# Editing a minibinder against an AMP-binding enzyme domain

The starting design is a helical minibinder of 63 residues. Its first and third helices rest against an AMP-binding enzyme C-terminal domain-containing protein, covering the end of the target's last helix and a neighboring strand.

Target sequence: MMAEDGRVSILGRMRDVIVRGHEHVYPQEIEHFLYTHPAVQEVQAISRNNCTQVVGVPDERQSEEVCAWIKLKPGFSLSQEDIKNFCKRRLSHYKIPRYVLFVSEFPKTVSGKVQKHVMKEESRKILHL

Starting design: QLPPPEEARERLLREFREARRRGRITRSLRNIFKRARADYPDDSRLRNMVELALQVIDERLNQ

The two are predicted to dock like this:
């Protein structure tokens, strides 16, 4: 948990910060919270990064909006409204993803690292005028 | 015979951007995207694009 330290907002995550209107939204806070959902949580391996990814996407009114890409456990099916309702339990309204995509896999490098820039670029093709 | 997924993606993207630019998001456009989702079930890049577009389309149609 890094919120207590504050360094996350200053140094290592500034390029990932989503600016929605006048609010700053920190993808890892939302990714961490979404990872707690029973249909999302992956037991194996290291990595929340393999199940939830949050990116900023263009929006005319807010400059950016929050978009969540979620890989569900096999056999689970959720609606985007189920995810939004889950978020309303603990997150302020401006942090709740406006867009929720359920994916079977994320774009990754050959080494297995998730490529958020690819996710943002694909979203921009739809959302940027 | 269906065009390759990449060609389909480019055509769908062009149609969506034009419709949005002109303020003409319609049920016909939604049906085109739903059909593409059904026609290309195994192309993840097309599926992700279509699902995001459908969320935008549904928001506008529910106004």
């Amino acid at each position: 948990m890094m919120a207590e330290d504050g360094r996350v907002s200053i140094l290592g995550r500034m390029r990932d910060v989503i600016v929605r209107g006048h609010e700053h939204v920190y993808p890892q806070e939302i990714e961490h919270f979404l990872y707690t959902h029973p249909a999302v949580q992956e037991v194996q391996a290291i990595s929340r990064n393999n199940c939830t990814q949050v990116v900023g996407v263009p929006d005319e009114r807010q400059s950016e909006e929050v978009c969540a890409w979620i890989k569900l456990k096999p056999g689970f099916s959720l609606s985007q409204e189920d995810i939004k309702n889950f978020c309303k339990r603990r997150l302020s309204h401006y942090k709740i993803p406006r867009y929720v995509l359920f994916v079977s896999e994320f774009p990754k490098t050959v080494s297995g690292k998730v490529q958020k820039h690819v996710m943002k670029e694909e979203s921009r093709k739809i959302l940027h005028l | 015979q269906l065009p390759p997924p990449e060609e389909a993606r480019e055509r769908l993207l062009r149609e969506f951007r034009e419709a949005r630019r002109r303020g003409r998001i319609t049920r016909s456009l939604r049906n085109i995207f739903k059909r593409a989702r059904a026609d290309y079930p195994d192309d993840s890049r097309l599926r992700n694009m279509v699902e995001l577009a459908l969320q935008v389309i549904d928001e506008r149609l529910n106004q």

Residues numbered above 63 belong to the target, and the rest to the binder unless stated otherwise. Phe16, Met49, Leu52 and Ala53 gather around the target's Ile126, while Arg17 and Arg20 hydrogen bond to the backbone nearby. Along helix 3, Arg45 pairs with Glu122, Gln55 hydrogen bonds to the Val100 backbone, and Glu59 pairs with Arg98.

All structures and outcomes here come from a computer model, not from an assay. Each trial edits the best design so far, called the reference, and is compared with it.

## 1. Positions 17 and 56

Arg17, in helix 1, hydrogen bonds to the Lys125 backbone, and Val56, in helix 3, grazes Tyr99 and Leu127. What follows from changing Arg17 to Met and Val56 to Met?

The variant is far less likely to bind, by the model, which cannot place it reliably. Methionine's side chain cannot donate arginine's hydrogen bond, though crowding at 56 could also matter.

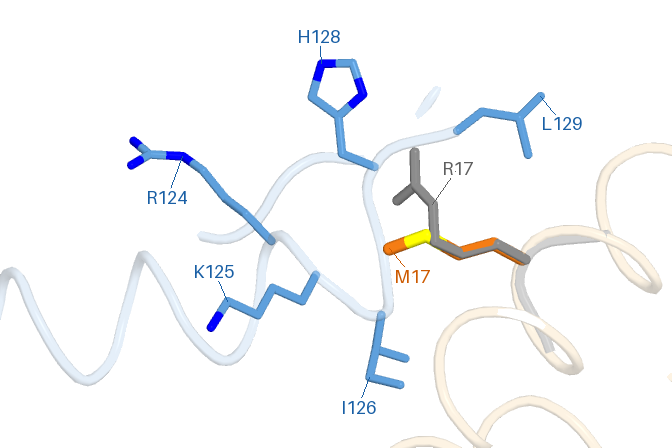
Arg17 to Met, laid onto the reference pose near Lys125 and Ile126, with the old side chain gray, the new one orange and target residues blue. The close-ups each come from a single predicted structure, whose polar contacts are dashed; the text goes by what most predictions agree on, which may be fewer bonds.

## 2. Positions 17 and 44

Arg17 bonds to the Lys125 backbone, while Ser44, in helix 3, has no lasting target contact. How does the design fare with Arg17 to His and Ser44 to Glu?

It ranks far better and becomes the reference. His17 keeps the backbone bond and packs against Ile126. Glu44 reaches Ser104, hydrogen bonding to both its backbone and its side chain. The longer acid plausibly adds an anchor, but the two edits cannot be credited separately.

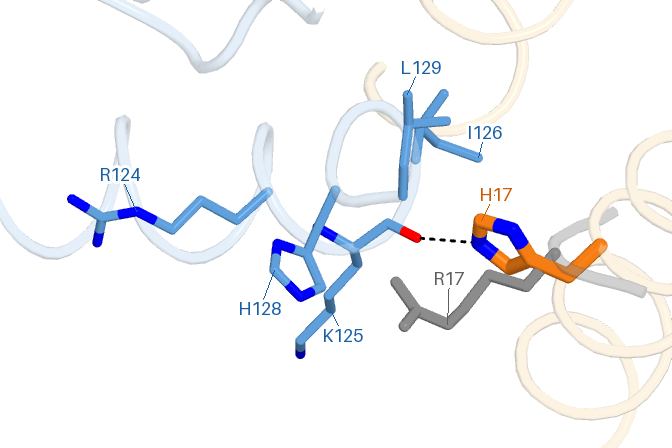
Arg17 to His beside the target's Lys125, Ile126 and His128.

## 3. Positions 41 and 59

Pro41 lies in a loop with no steady target contact, and Glu59 forms a salt bridge with Arg98. What is the effect of Pro41 to Ala with Glu59 to Asp?

The pair is predicted to impair binding. Asp59 still pairs with Arg98, but Leu13, His17 and Arg45 lose packing contacts, even as new polar ones appear. The shorter acid may tug the helix out of position, or the loop may loosen without proline.

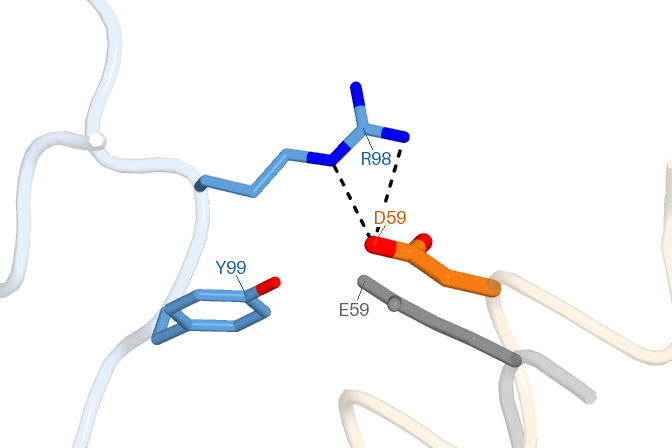
Glu59 to Asp near the target's Arg98 and Tyr99.

## 4. Positions 6 and 49

Glu6, in helix 1, makes no regular contact with the target, whereas Met49 packs against Ile126. How do Glu6 to Gly and Met49 to Ala perform together?

They score far below the reference. Ala49 still touches Ile126 and Asn48 gains Leu101, but Phe16 and His17 stop packing on Ile126, and Leu13 on Lys125. Glycine may destabilize helix 1, although this trial alone cannot assign the blame.

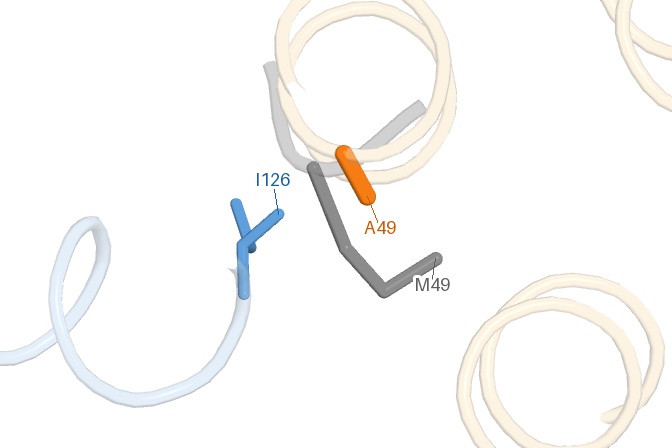
Met49 to Ala next to the target's Ile126.

## 5. Positions 32 and 59

Ile32, in helix 2, has no steady target contact, and Glu59 pairs with Arg98. What happens with Ile32 to Arg and Glu59 to Asp?

The variant ranks far worse. Arg32 gains no contact and the salt bridge survives, but His17 and Ala53 lose their packing on Ile126. Asp59 has now appeared in two setbacks, suggesting that reach matters here as well as charge.

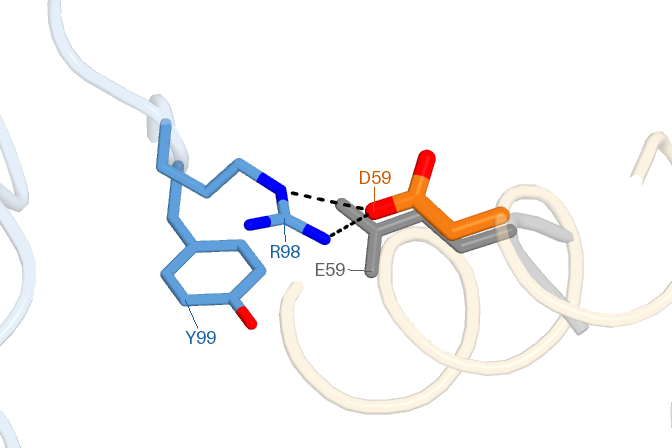
Glu59 to Asp with the target's Arg98 and Tyr99.

## 6. Positions 16 and 59

Phe16 lies against Ile126 from helix 1, and Glu59 pairs with Arg98. Where do Phe16 to Trp and Glu59 to Asp leave the design?

They are predicted to be strongly deleterious. Trp16 packs on Ile126 and bonds to its backbone, and Asp59 keeps the bridge. Yet His17 and Ala53 again lose their packing on Ile126. Since that also happens without tryptophan, the larger ring need not be the cause.

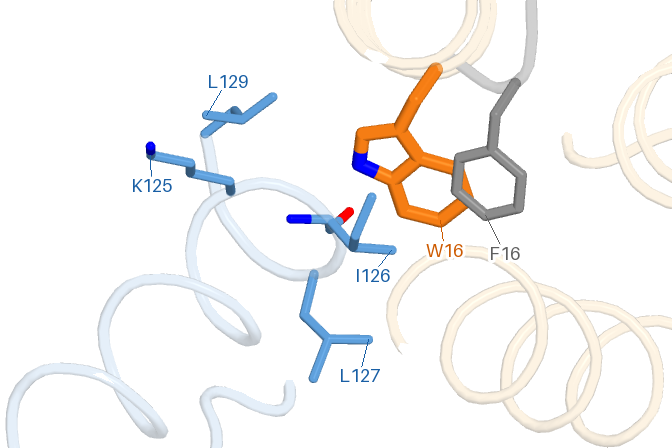
Phe16 to Trp near the target's Ile126 and Leu127.

## 7. Positions 44 and 51

Glu44 hydrogen bonds to Ser104, and Glu51, further along helix 3, only brushes Leu101. What does the model make of Glu44 to Asp with Glu51 to Phe?

It ranks them far worse and finds no dependable binding arrangement. Aspartate may be too short to hold Ser104, and a bulky ring may fit poorly beside the target's strand.

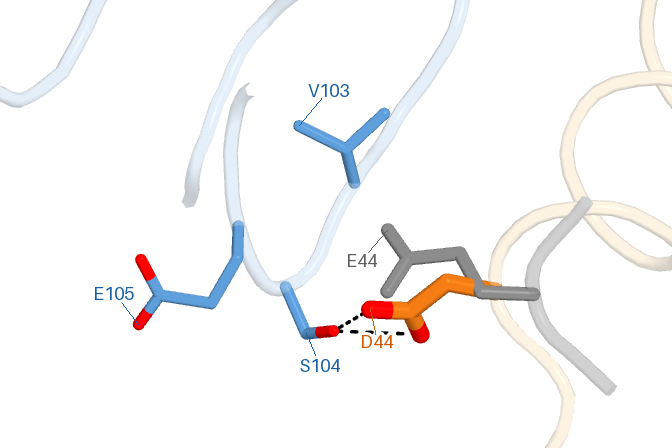
Glu44 to Asp beside the target's Val103, Ser104 and Glu105.

## 8. Positions 13 and 56

Leu13, in helix 1, packs against Lys125 and Ile126, while Val56 lightly touches Tyr99, Ile126 and Leu127. What comes of Leu13 to Glu and Val56 to Ser?

Predicted binding is severely impaired, and the binder's placement is uncertain. Both edits put polar groups beside a largely hydrophobic patch, probably costing more than glutamate could gain from the nearby lysine.

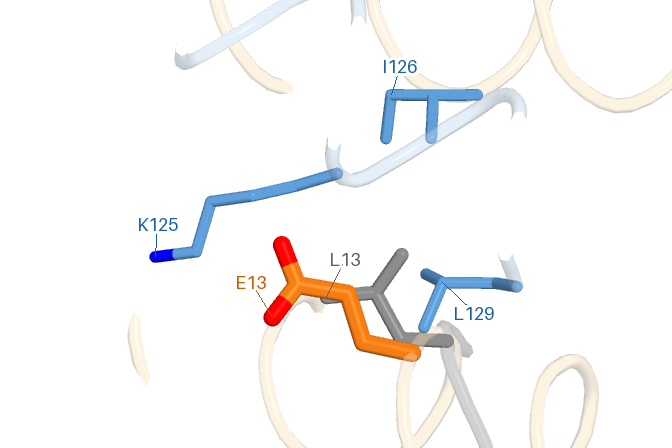
Leu13 to Glu near the target's Lys125, Ile126 and Leu129.

## 9. Positions 20 and 55

In this reference, Arg20 only skims the target's tail, Ile126 through Leu129. Gln55 packs against Gln80 and Tyr99 and bonds to the Val100 backbone. How do Arg20 to Tyr and Gln55 to Tyr compare?

They score far below the reference, with no trustworthy pose. Rigid rings may be unable to mimic flexible polar side chains in reaching the target's backbone.

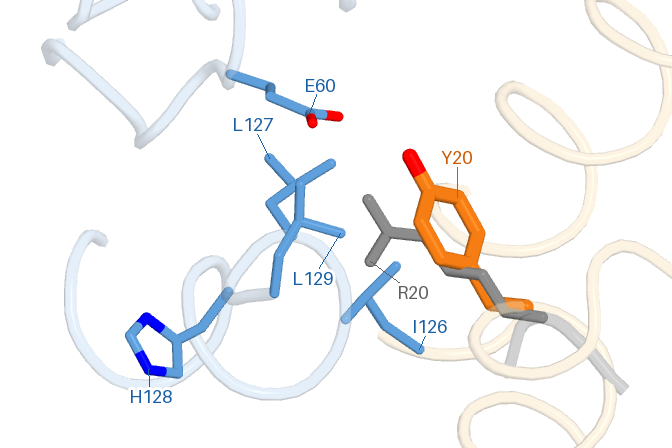
Arg20 to Tyr, laid onto the reference pose near the target's Leu127, His128 and Leu129.

## 10. Positions 17 and 59

His17 bonds to the Lys125 backbone and packs on Ile126, and Glu59 pairs with Arg98. What results from His17 to Leu with Glu59 to Lys?

The design is much less likely to bind, by the model, and no clear complex emerges. Leucine lacks a side-chain hydrogen-bond donor, and lysine would put a positive charge opposite Arg98. Either could be responsible.

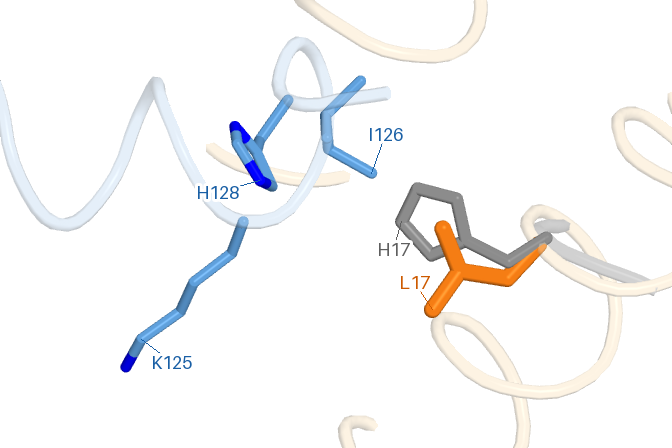
His17 to Leu, laid onto the reference pose beside Lys125, Ile126 and His128.

## 11. Positions 20 and 59

Arg20 sits loosely against the target's tail, and Glu59 holds Arg98. What is the outcome of Arg20 to Val and Glu59 to Tyr?

The variant ranks far worse and cannot be positioned with confidence. Tyrosine cannot form the salt bridge, and valine is short, nonpolar and less suited to a helix, so both sites may suffer.

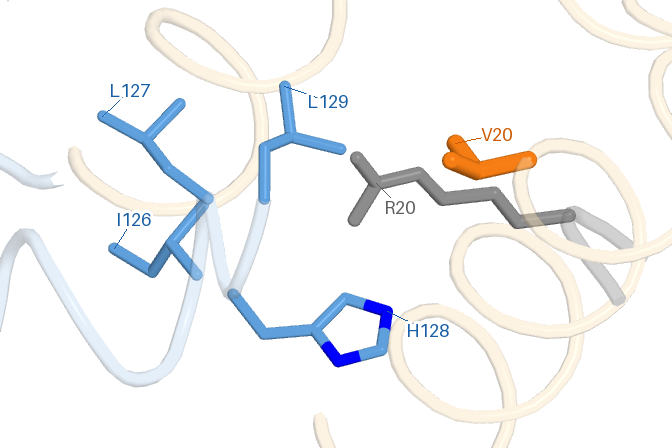
Arg20 to Val near the target's Ile126 through Leu129.

## 12. Positions 32 and 49

Ile32 makes no steady target contact, and Met49 packs against Ile126. What happens when Ile32 to Arg is combined with Met49 to Ala?

The combination is predicted to improve binding and becomes the reference. Arg32 makes no lasting contact, and Ala49 still touches Ile126. His17 bonds to the Ile126 backbone, Arg20 bonds to that of Leu127, and Asn48 packs on Leu101, while helix 1 gives up some packing.

Alanine may let the helices settle differently, but trial 4 shows the same shifts, so contacts do not explain the gain. The result does cast suspicion on these edits' earlier partners, Gly6 and Asp59.

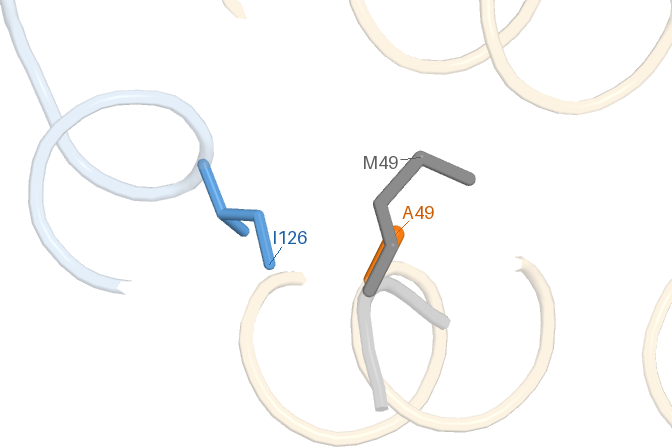
Met49 to Ala beside the target's Ile126.

## 13. Positions 17 and 39

His17 now bonds to the backbones of Lys125 and Ile126, and both bonds to and packs against His128. Asp39, in helix 2, has no steady target contact. How do His17 to Arg and Asp39 to Glu fare?

They rank worse. Arg17 retains the Lys125 and His128 contacts but lacks the Ile126 bond, and Glu39 gains none. Histidine's compact ring may suit this spot better, though the edit at 39 could contribute.

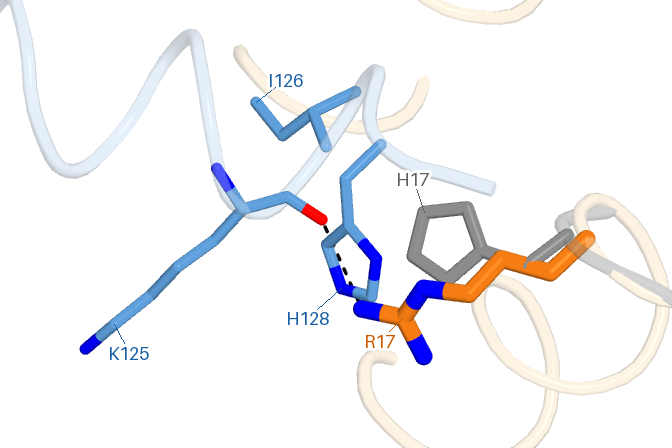
His17 to Arg with the target's Lys125, Ile126 and His128.

## 14. Positions 51 and 55

Glu51 grazes Leu101, while Gln55 lies against Gln80 and Tyr99 and bonds to the Val100 backbone. What follows from Glu51 to Met and Gln55 to Tyr?

The pair scores far below the reference. Met51 packs on Leu101 and Tyr55 keeps both packing partners, but the Val100 bond disappears, as do His17's bonds to Ile126 and His128. Added hydrophobic contact apparently cannot make up for these losses.

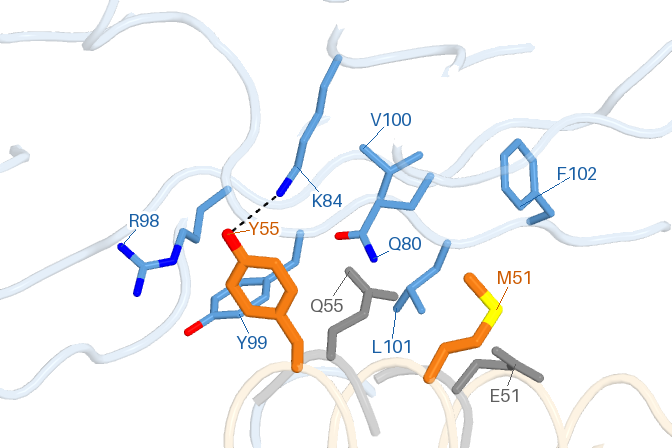
Gln55 to Tyr and Glu51 to Met near the target's Gln80, Tyr99, Val100 and Leu101.

## 15. Positions 20 and 21

Arg20 now bonds to the backbones of Leu127 and His128, while its neighbor Arg21 has no regular target partner. What is the effect of Arg20 to Asn and Arg21 to Gln?

The edits are predicted to impair binding greatly. Neither new residue holds the target, and the binder's Arg60 comes near the like-charged Arg98. Asparagine is polar but probably too short to reach the tail.

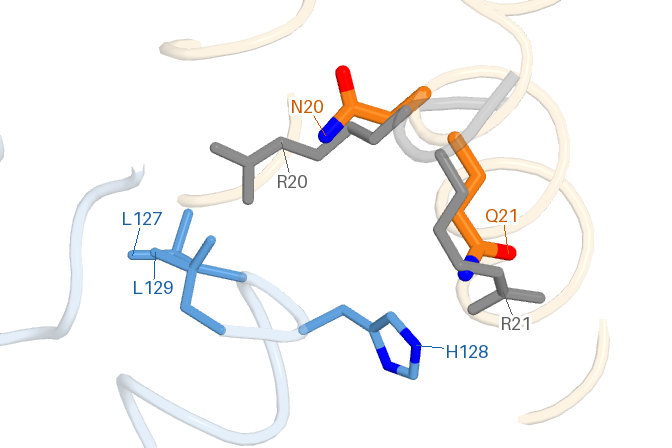
Arg20 to Asn and Arg21 to Gln near the target's Leu127, His128 and Leu129.

## 16. Positions 16 and 51

Phe16 now makes only slight contact with Ile126, as Glu51 does with Leu101. How does the design respond to Phe16 to Tyr and Glu51 to Ala?

It ranks far worse. Both contacts remain slight, but His17 loses its bond to Ile126 and its hold on His128. The added hydroxyl might disturb helix 1, though the edited residues' own contacts offer no explanation.

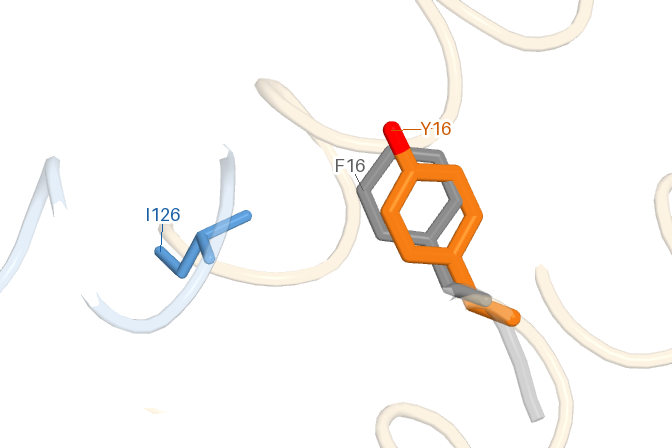
Phe16 to Tyr next to the target's Ile126.

## 17. Positions 9 and 59

Arg9, in helix 1, just reaches Glu122, and Glu59 pairs with Arg98. What comes of Arg9 to Asp with Glu59 to Gln?

Binding becomes far less likely, by the model, which settles on no reliable pose. Aspartate may repel Glu122, and glutamine keeps glutamate's length without the charge that attracts Arg98.

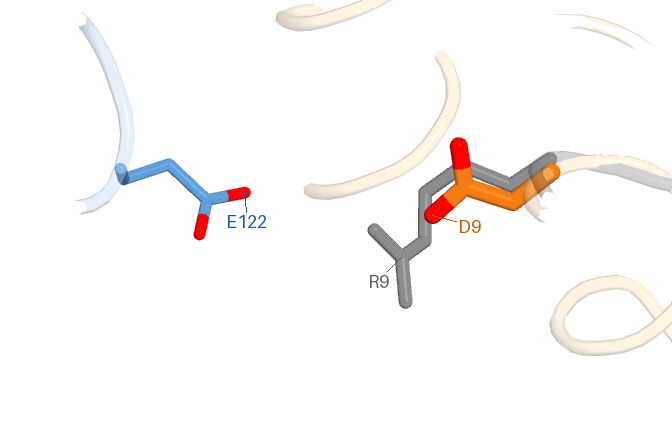
Arg9 to Asp, laid onto the reference pose near the target's Glu122.

## 18. Positions 45 and 52

Arg45 forms a salt bridge with Glu122, and Leu52 packs against Leu101, Ile126 and Leu127. Where do Arg45 to Lys and Leu52 to Val lead?

They are predicted to be highly deleterious. Lys45 hardly reaches Glu122, and Val52 packs on Tyr99 and Leu127, leaving Leu101 and Ile126. The binder shifts, and His17 and Arg20 lose their bonds to His128. Both replacements conserve the chemistry but seem to lack the reach.

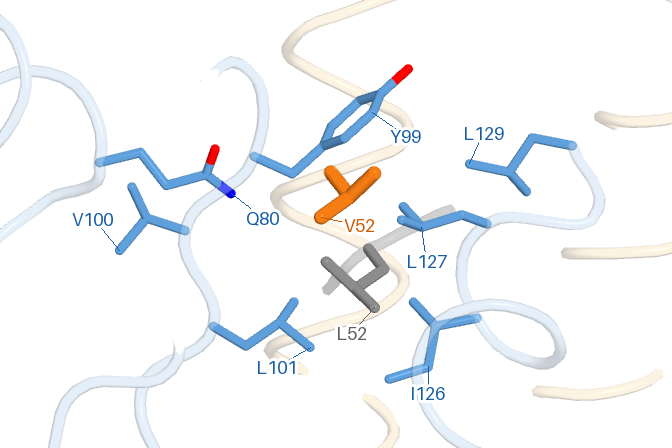
Leu52 to Val among the target's Tyr99, Leu101, Ile126 and Leu127.

## What this target wants from a binder

The best design comes from trial 12 and carries Arg17 to His, Ile32 to Arg, Ser44 to Glu and Met49 to Ala. It ranks far better than the start, and its interface is predicted with confidence.

Final design: QLPPPEEARERLLREFHEARRRGRITRSLRNRFKRARADYPDDERLRNAVELALQVIDERLNQ

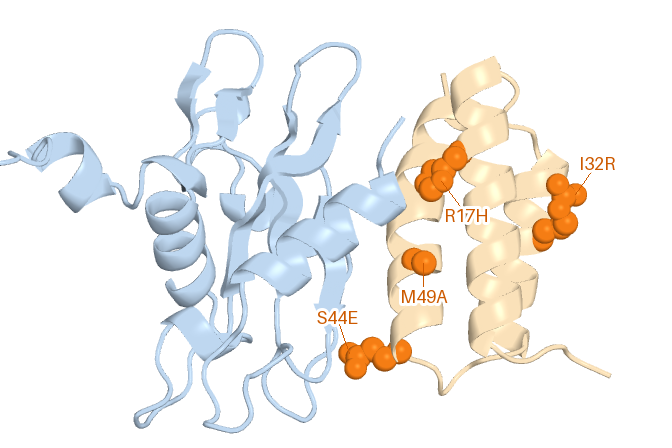
The whole final complex, with the target pale blue, the binder pale orange and the side chains that differ from the start as orange spheres.

Because every edit comes paired, preferences at single positions are inferences. The predictions favor a hydrophobic center, with Leu13, Ala49, Leu52 and Val56 covering the patch formed by Tyr99, Leu101, Ile126 and Leu127.

Around that center, they favor hydrogen bonds to the target's backbone: His17 and the long Arg20 at the tail, Glu44 at Ser104 and Gln55 at Val100. Long, complementary charges complete the interface, with Arg45 facing Glu122 and Glu59 facing Arg98.

The predictions disfavor polar residues at 13 and 56, nonpolar ones at 17, larger rings at 16 and tyrosine at 55. They also argue against shortening the side chains at 20, 44, 45 and 52, and against every replacement tried for Glu59.